A protein surface that mixes hydrophobic side chains with acids and bases poses a problem: a binder must cover the nonpolar patches without burying charges unpaired. Here that surface belongs to a nucleic acid binding OB-fold protein (tRNA/helicase-type) from Desulfatibacillum, and the binder is a nanobody. All structures and outcomes are computed, and none has been tested experimentally.

Target sequence: MEPEVWEKGCMESDRIRWCEDGRYVKACGRVIIIHTPPTKSGKRVMFITLEDARGLFDVTVFENVSKRCAKIVLSQTVLVVEGVVNRFGLRGVSILARNIRASRRAND

Starting nanobody: QVQLVESGGGLVQAGDSLRLACAASGITNNNYLIGWFRQAPGKEREYIARILLRNNSTYYADSVKGRYTISRDNAKNTAYLQMNSLKPEDTANYYCAAVQVGRFRRGLGSYDYWGQGTQVTVSS

The two are predicted to dock like this:
């Protein structure tokens, strides 16, 4: 049985957790949940939890990126995310998405 | 607040089955994942299975796919890991973990709450 192979060059979730704030990363994962809470500004923010073979990672998508990618995010099982690691507080880590696209190599 | 207690570990022979339970308390809604990890001596912790309480969707690592089944009891906030066709290489300390998803300001990374583990030993 062939292992699942997603996008080449993706950093695994358990390494993303330890990246310095501001590091540009590429990550690939299966969509677990998408949360789009209302905001006081009225602008939409999308919070996506993704899953790879090592665990979970979180992605924050601000309105300018979500306008371009919302259809892909809502319709695809596996996403490739490029963005910047954002650390908040002592323990929080998220990728601030710069670009999101569908994975070219989904083995499911 | 969330607390997890694993049970059901033990010594079995290759080919046997074993069922682990993860009793969770402090879970107040269905936006949680309950997952199973294992760690064999000298190896890194391995993510092996999880279930999303909202819709019972599951994930399995390739190393256990087809042999392990995760399920849960909706009434008790208990997740189960059914392990069939056990092999000596499945010997490990098994940890239950939980995390709330779909919220602001998630904390510590992949999973936030962890049990203390239950040992599974598979003899040849």
């Amino acid at each position: 049985m062939e292992p699942e192979v997603w996008e080449k060059g993706c950093m695994e979730s358990d390494r993303i957790r330890w990246c310095e704030d501001g590091r540009y990363v590429k990550a690939c994962g299966r969509v677990i949940i998408i949360h789009t809470p209302p905001t006081k500004s009225g602008k939409r923010v999308m919070f996506i939890t993704l899953e790879d073979a090592r665990g979970l990672f979180d992605v924050t998508v601000f309105e300018n990126v979500s306008k371009r990618c919302a259809k892909i995010v809502l319709s695809q099982t596996v996403l490739v995310v490029e963005g910047v690691v954002n650390r908040f507080g002592l323990r929080g880590v998220s990728i601030l998405a710069r670009n999101i696209r569908a994975s070219r190599r989904a083995n499911d | 607040q969330v607390q997890l207690v694993e049970s059901g570990g033990g010594l079995v022979q290759a080919g046997d089955s074993l069922r682990l339970a993860c009793a969770a308390s402090g879970i107040t809604n269905n936006n949680y994942l309950i997952g199973w990890f294992r760690q064999a001596p000298g190896k890194e912790r391995e993510y092996i299975a999880r279930i999303l309480l909202r819709n019972n969707s599951t994930y399995y690592a390739d190393s256990v796919k087809g042999r392990y089944t995760i399920s849960r009891d909706n009434a008790k906030n208990t997740a189960y890991l059914q392990m069939n066709s056990l092999k000596p290489e499945d010997t490990a300390n098994y940890y239950c973990a939980a995390v709330q998803v779909g919220r602001f300001r998630r904390g510590l990374g992949s999973y936030d709450y962890w049990g203390q583990g239950t040992q599974v030993t598979v003899s040849s």

Numbering is sequential along each chain, not by an antibody scheme. At the start, the binder's framework Y47 hydrogen-bonds to target E51, its CDR2 R50 forms a salt bridge with the same acid, and its framework E44 pairs with target R54. CDR1 and CDR3 supply mostly hydrophobic contacts. This design is the first reference, and every replacement is in the binder.

Trial 1 makes G102N/F104L/L108H in CDR3. G102 grazes target I33, H35 and T49, F104 rests on target F47, and L108 lies against target R91. Computed binding goes down sharply. No reliable pose emerges, so the loss cannot be traced to any one replacement.

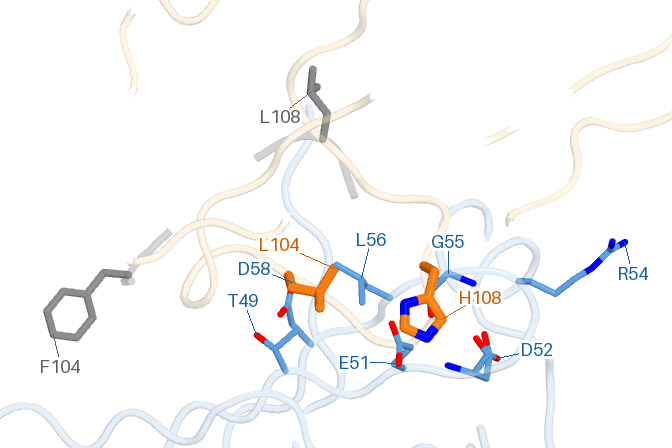
L108H and F104L with target E51, L56 and D58; old side chains are gray, new ones orange and target residues blue. Throughout, dashed lines are the polar contacts of just the one model drawn; only those that persist from model to model count as bonds in the text.

Trial 2 combines R50S/G102F/S110Y. R50 pairs with target E51 close to target R30, while G102 and S110 make only light contact, the latter with target L56. The variant comes out far behind in the prediction, without a dependable pose. Losing the salt bridge could be responsible, as could fitting two rings where small residues sat.

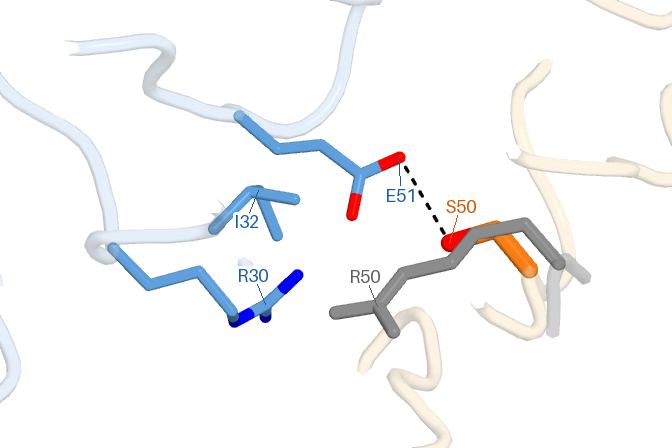
R50S with target R30, I32 and E51.

Trial 3 is Y111F alone, at a CDR3 tyrosine that leans on target L56. Computed binding falls steeply, and the binder's placement becomes uncertain. Only a hydroxyl is removed, and the contacts do not explain why it matters.

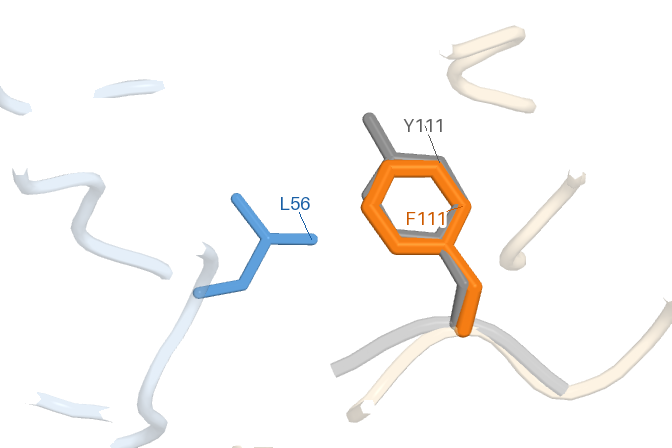
Y111F beside target L56.

Trial 4 brings L52E/R54W/V99M. The binder's L52 and R54, in CDR2, brush target I32 and I33 respectively, and V99 in CDR3 brushes target L56. The prediction puts this variant far behind. There is no trustworthy pose to read, though an acid beside isoleucine is a plausible liability.

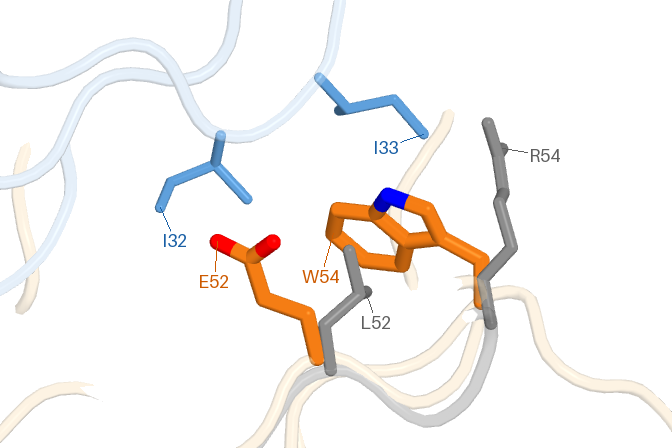
R54W and L52E with target I32 and I33.

Trial 5 makes V101L/R106L/Y111F in CDR3. V101 sits on target I33, R106 skims target F88 and G92, and Y111 rests on target L56. Computed binding goes up, and this becomes the reference. L101 reaches both I32 and I33, L106 settles against F88, and F111 stays on L56, although binder L108 leaves target R91. Wider hydrophobic coverage may explain the gain. Y111F was costly alone, so its effect appears to depend on the accompanying replacements.

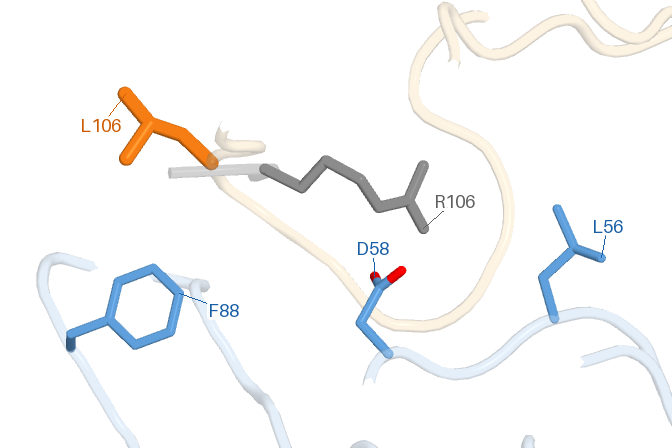
R106L with target L56, D58 and F88.

Trial 6 tests L106R/G107S/L108V. L106 contacts target F88, G107 lies lightly by target R17 and G92, and the L108 backbone hydrogen-bonds to R17. This variant lands far behind in the prediction. The binder adopts a different pose, with V108 on target V31 and no lasting contact from R106 or S107. Serine and β-branched valine may restrict a backbone shape that the earlier pose needs.

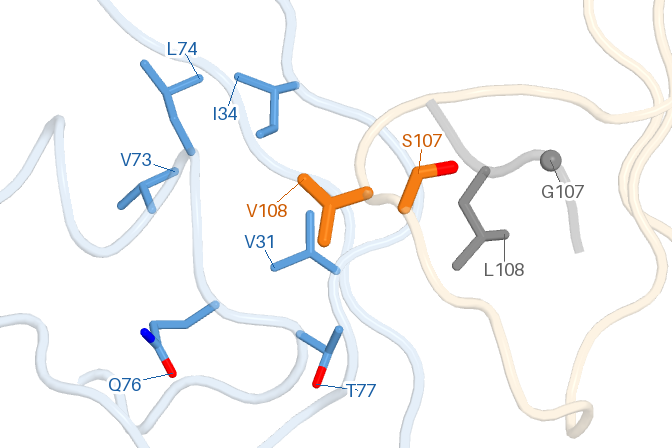
L108V and G107S with target V31, I34, V73 and L74.

Trial 7 pairs Y59R in CDR2 with F104G in CDR3. Y59 now lies on target M1, and F104 only grazes target P37 and F47. The pair comes out ahead in the prediction and is carried forward as the reference. R59 forms a salt bridge with target E2 and lies against target R30 despite their like charges, while G104 skims target H35 and F47. The new ion pair may help, or the loop may benefit from shedding a little-used ring; the trial cannot separate them.

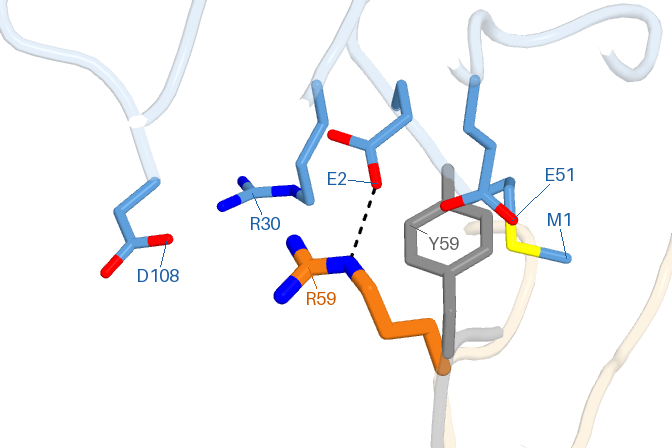
Y59R with target M1, E2, R30 and E51.

Trial 8 makes L106R by itself, where the leucine now has only slight contact with target F88. Computed binding holds about level, and the reference stays. R106 gains a salt bridge with target D58, perhaps offset by the cost of stripping water from both charges. This tolerance suggests that trial 6 suffered more from its replacements at 107 and 108, though the background differs.

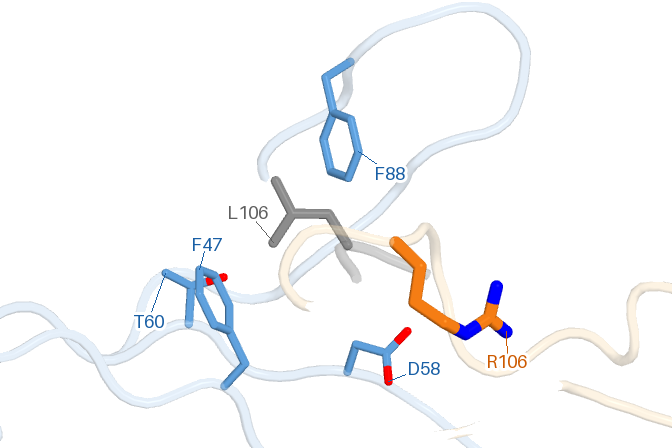
L106R with target F47, D58, T60 and F88.

Trial 9 introduces R59Y/R103L/F111N. R59 contacts target E2 and R30, R103 brushes target H35, and F111 covers target L56. Computed binding drops a long way. The pose shifts: Y59 meets target M1 and E51, L103 and N111 hardly reach the target, and binder R50 no longer lies snugly against E51. Binder L52, V99 and L101 gain contacts, but these seem not to repay the lost ion pair with E2 and the lost ring on L56.

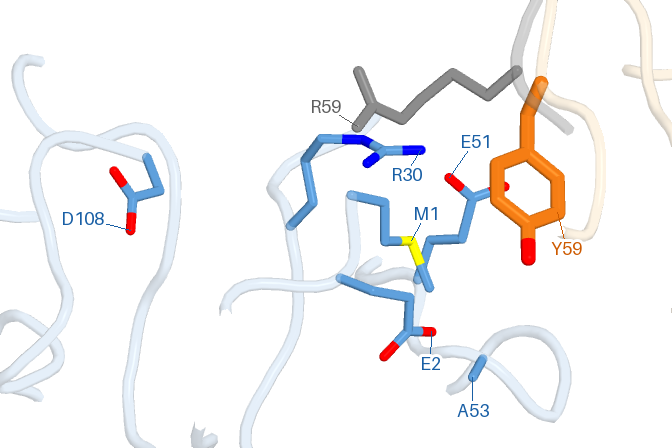
R59Y with target M1, E2, R30 and E51.

Trial 10 is the single replacement G109S in CDR3. The glycine sits loosely near target S13, R17, L56, F57, D58 and V93. Computed binding rises, making this the new reference. S109 hydrogen-bonds to target T49 and D58, and its backbone also bonds to D58. Binder G107 gains a backbone bond to target R17 and V99 closes onto target L56, while L101 eases off target I33 and F111 off L56. Binder E44 moves clear of the like-charged target D14, though R103 nears target R91. The small hydroxyl probably anchors the loop by satisfying polar groups that glycine left unpaired.

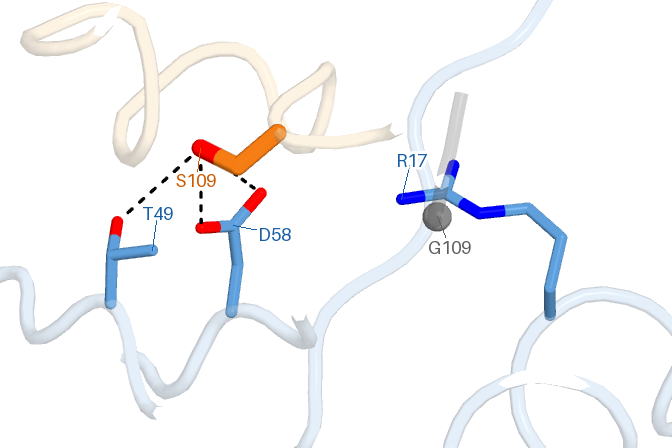
G109S with target R17, T49 and D58.

Trial 11 applies R59Y/G107S. R59 lies against target R30, and the G107 backbone hydrogen-bonds to target R17 and to the backbone of target V93. In the prediction, the variant falls far behind. The pose shifts, Y59 moves onto target P3, S107 only grazes target D58, and binder S109 loses its bond to target T49. A side chain at 107 may disturb the loop's bonding geometry, but R59Y could contribute too.

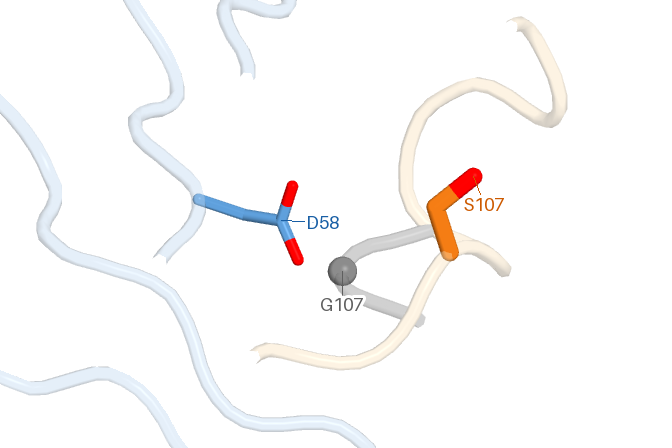
G107S beside target D58.

Trial 12 makes S110W/F111W. S110 has a glancing contact with target R17, and F111 with target G55 and L56. Computed binding goes down heavily, leaving no credible pose. Two indoles right after S109 may be more than this stretch of loop can accommodate.

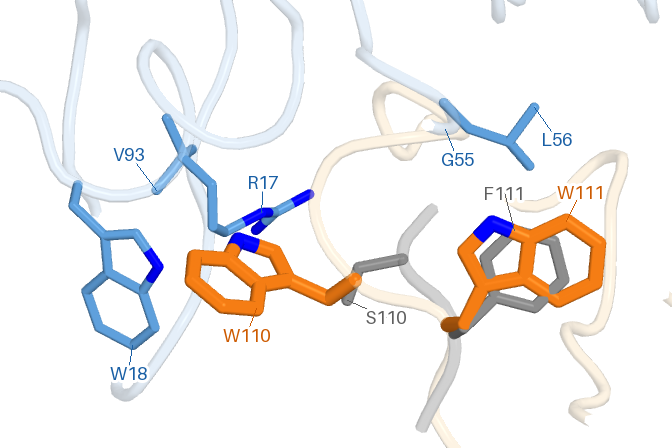
S110W and F111W with target R17, W18, L56 and V93.

Trial 13 combines L33N/G107P/S109Y. L33 in CDR1 rests on target L56, G107 bonds to target R17 and V93, and S109 bonds to target T49 and D58. The result is far behind in the prediction, with the binder's position unresolved. Each replacement could hurt: asparagine is polar against leucine, proline lacks a backbone NH, and tyrosine holds its hydroxyl much farther out than serine.

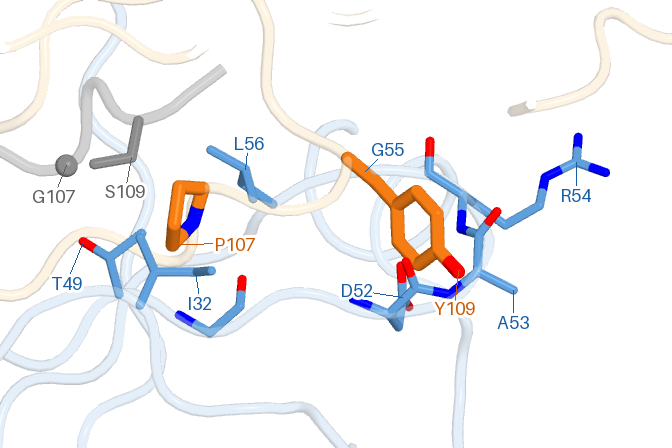
S109Y and G107P with target I32, T49 and L56.

Trial 14 tests R103K/L108A. R103 sits near the like-charged target R91, while L108 lies against R91 and hydrogen-bonds through its backbone to target D58. Computed binding goes down, though less drastically. K103 holds no persistent contact, A108 only skims target D58 and V93, and binder G107 loses its bond to target R17. Leucine's bulk may help seat the neighboring backbone, although the lysine's share is unknown.

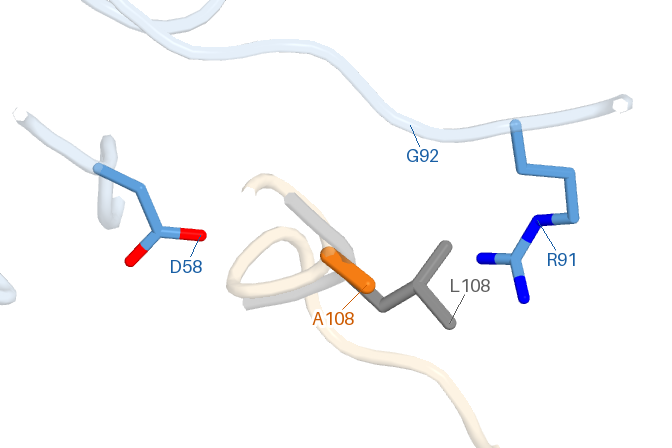
L108A with target D58, R91 and G92.

Trial 15 makes R50K/L106I/G107F. R50 pairs with target E51, L106 brushes target F88, G92 and V93, and G107 supplies its two backbone bonds. The prediction leaves this variant far behind and gives no firm pose. The first two replacements are conservative, so a ring at 107 is the likeliest cause, though lysine may not reproduce arginine's fit.

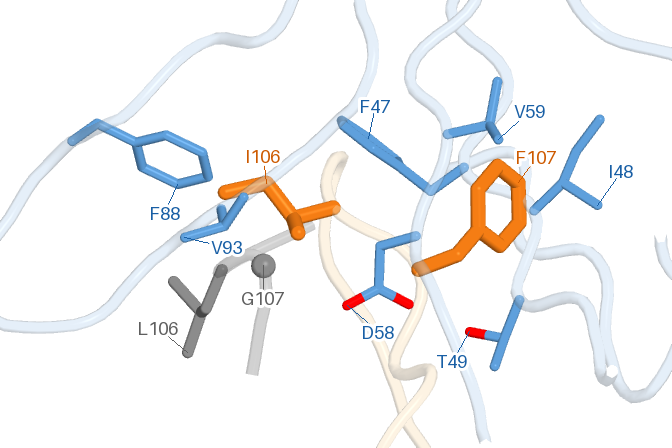
G107F and L106I with target F47, D58, F88 and V93.

Trial 16 brings R50W/R59F/L106D. R50 contacts target E51, R59 target R30, and L106 the edge of target F88. Computed binding falls sharply, and no pose can be relied on. Plausible costs are the lost partner for E51 and a new acid in the vicinity of target D58.

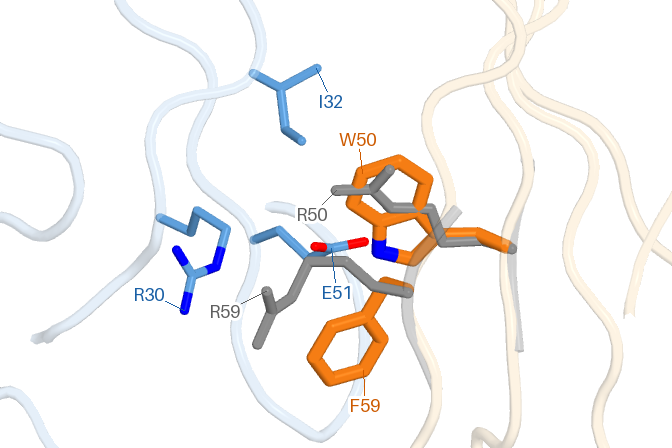
R50W and R59F with target R30, I32 and E51.

The best design is the reference from trial 10, carrying Y59R/V101L/F104G/R106L/G109S/Y111F. It comes out far ahead of the start in the prediction, with a confidently modelled interface.

Final nanobody: QVQLVESGGGLVQAGDSLRLACAASGITNNNYLIGWFRQAPGKEREYIARILLRNNSTRYADSVKGRYTISRDNAKNTAYLQMNSLKPEDTANYYCAAVQLGRGRLGLSSFDYWGQGTQVTVSS

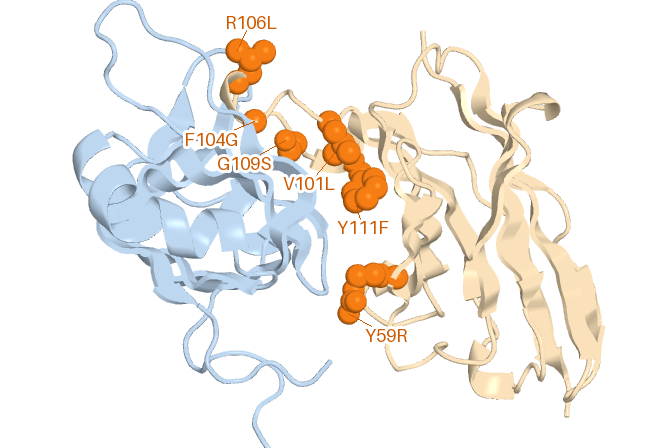
The final complex, with the target pale blue, the binder pale orange and side chains that differ from the start as orange spheres.

The predictions favor a CDR3 that hydrogen-bonds closely to the target's strands. The clearest evidence is for a small hydroxyl at binder 109, serving target T49 and D58. Beside it, they favor glycine at 107, whose backbone meets target R17 and V93, and leucine at 108 against target R91, which also pairs with binder D112. Aliphatic side chains at binder 33 and 99 cover target L56, L101 covers target I32, and R105 lies on target F47.

Outside CDR3, the favored design holds target E51 with binder Y47 and R50, and target R54 with binder E44. Arginine appears preferred at 59, although it is never tested alone and its salt bridge to target E2 is absent from the final model. Position 106 accepts leucine or arginine where compared directly. The predictions argue against replacing R50 or G107, shrinking L108, or crowding 109 to 111 with larger rings, though each of these warnings rests on trials with several replacements.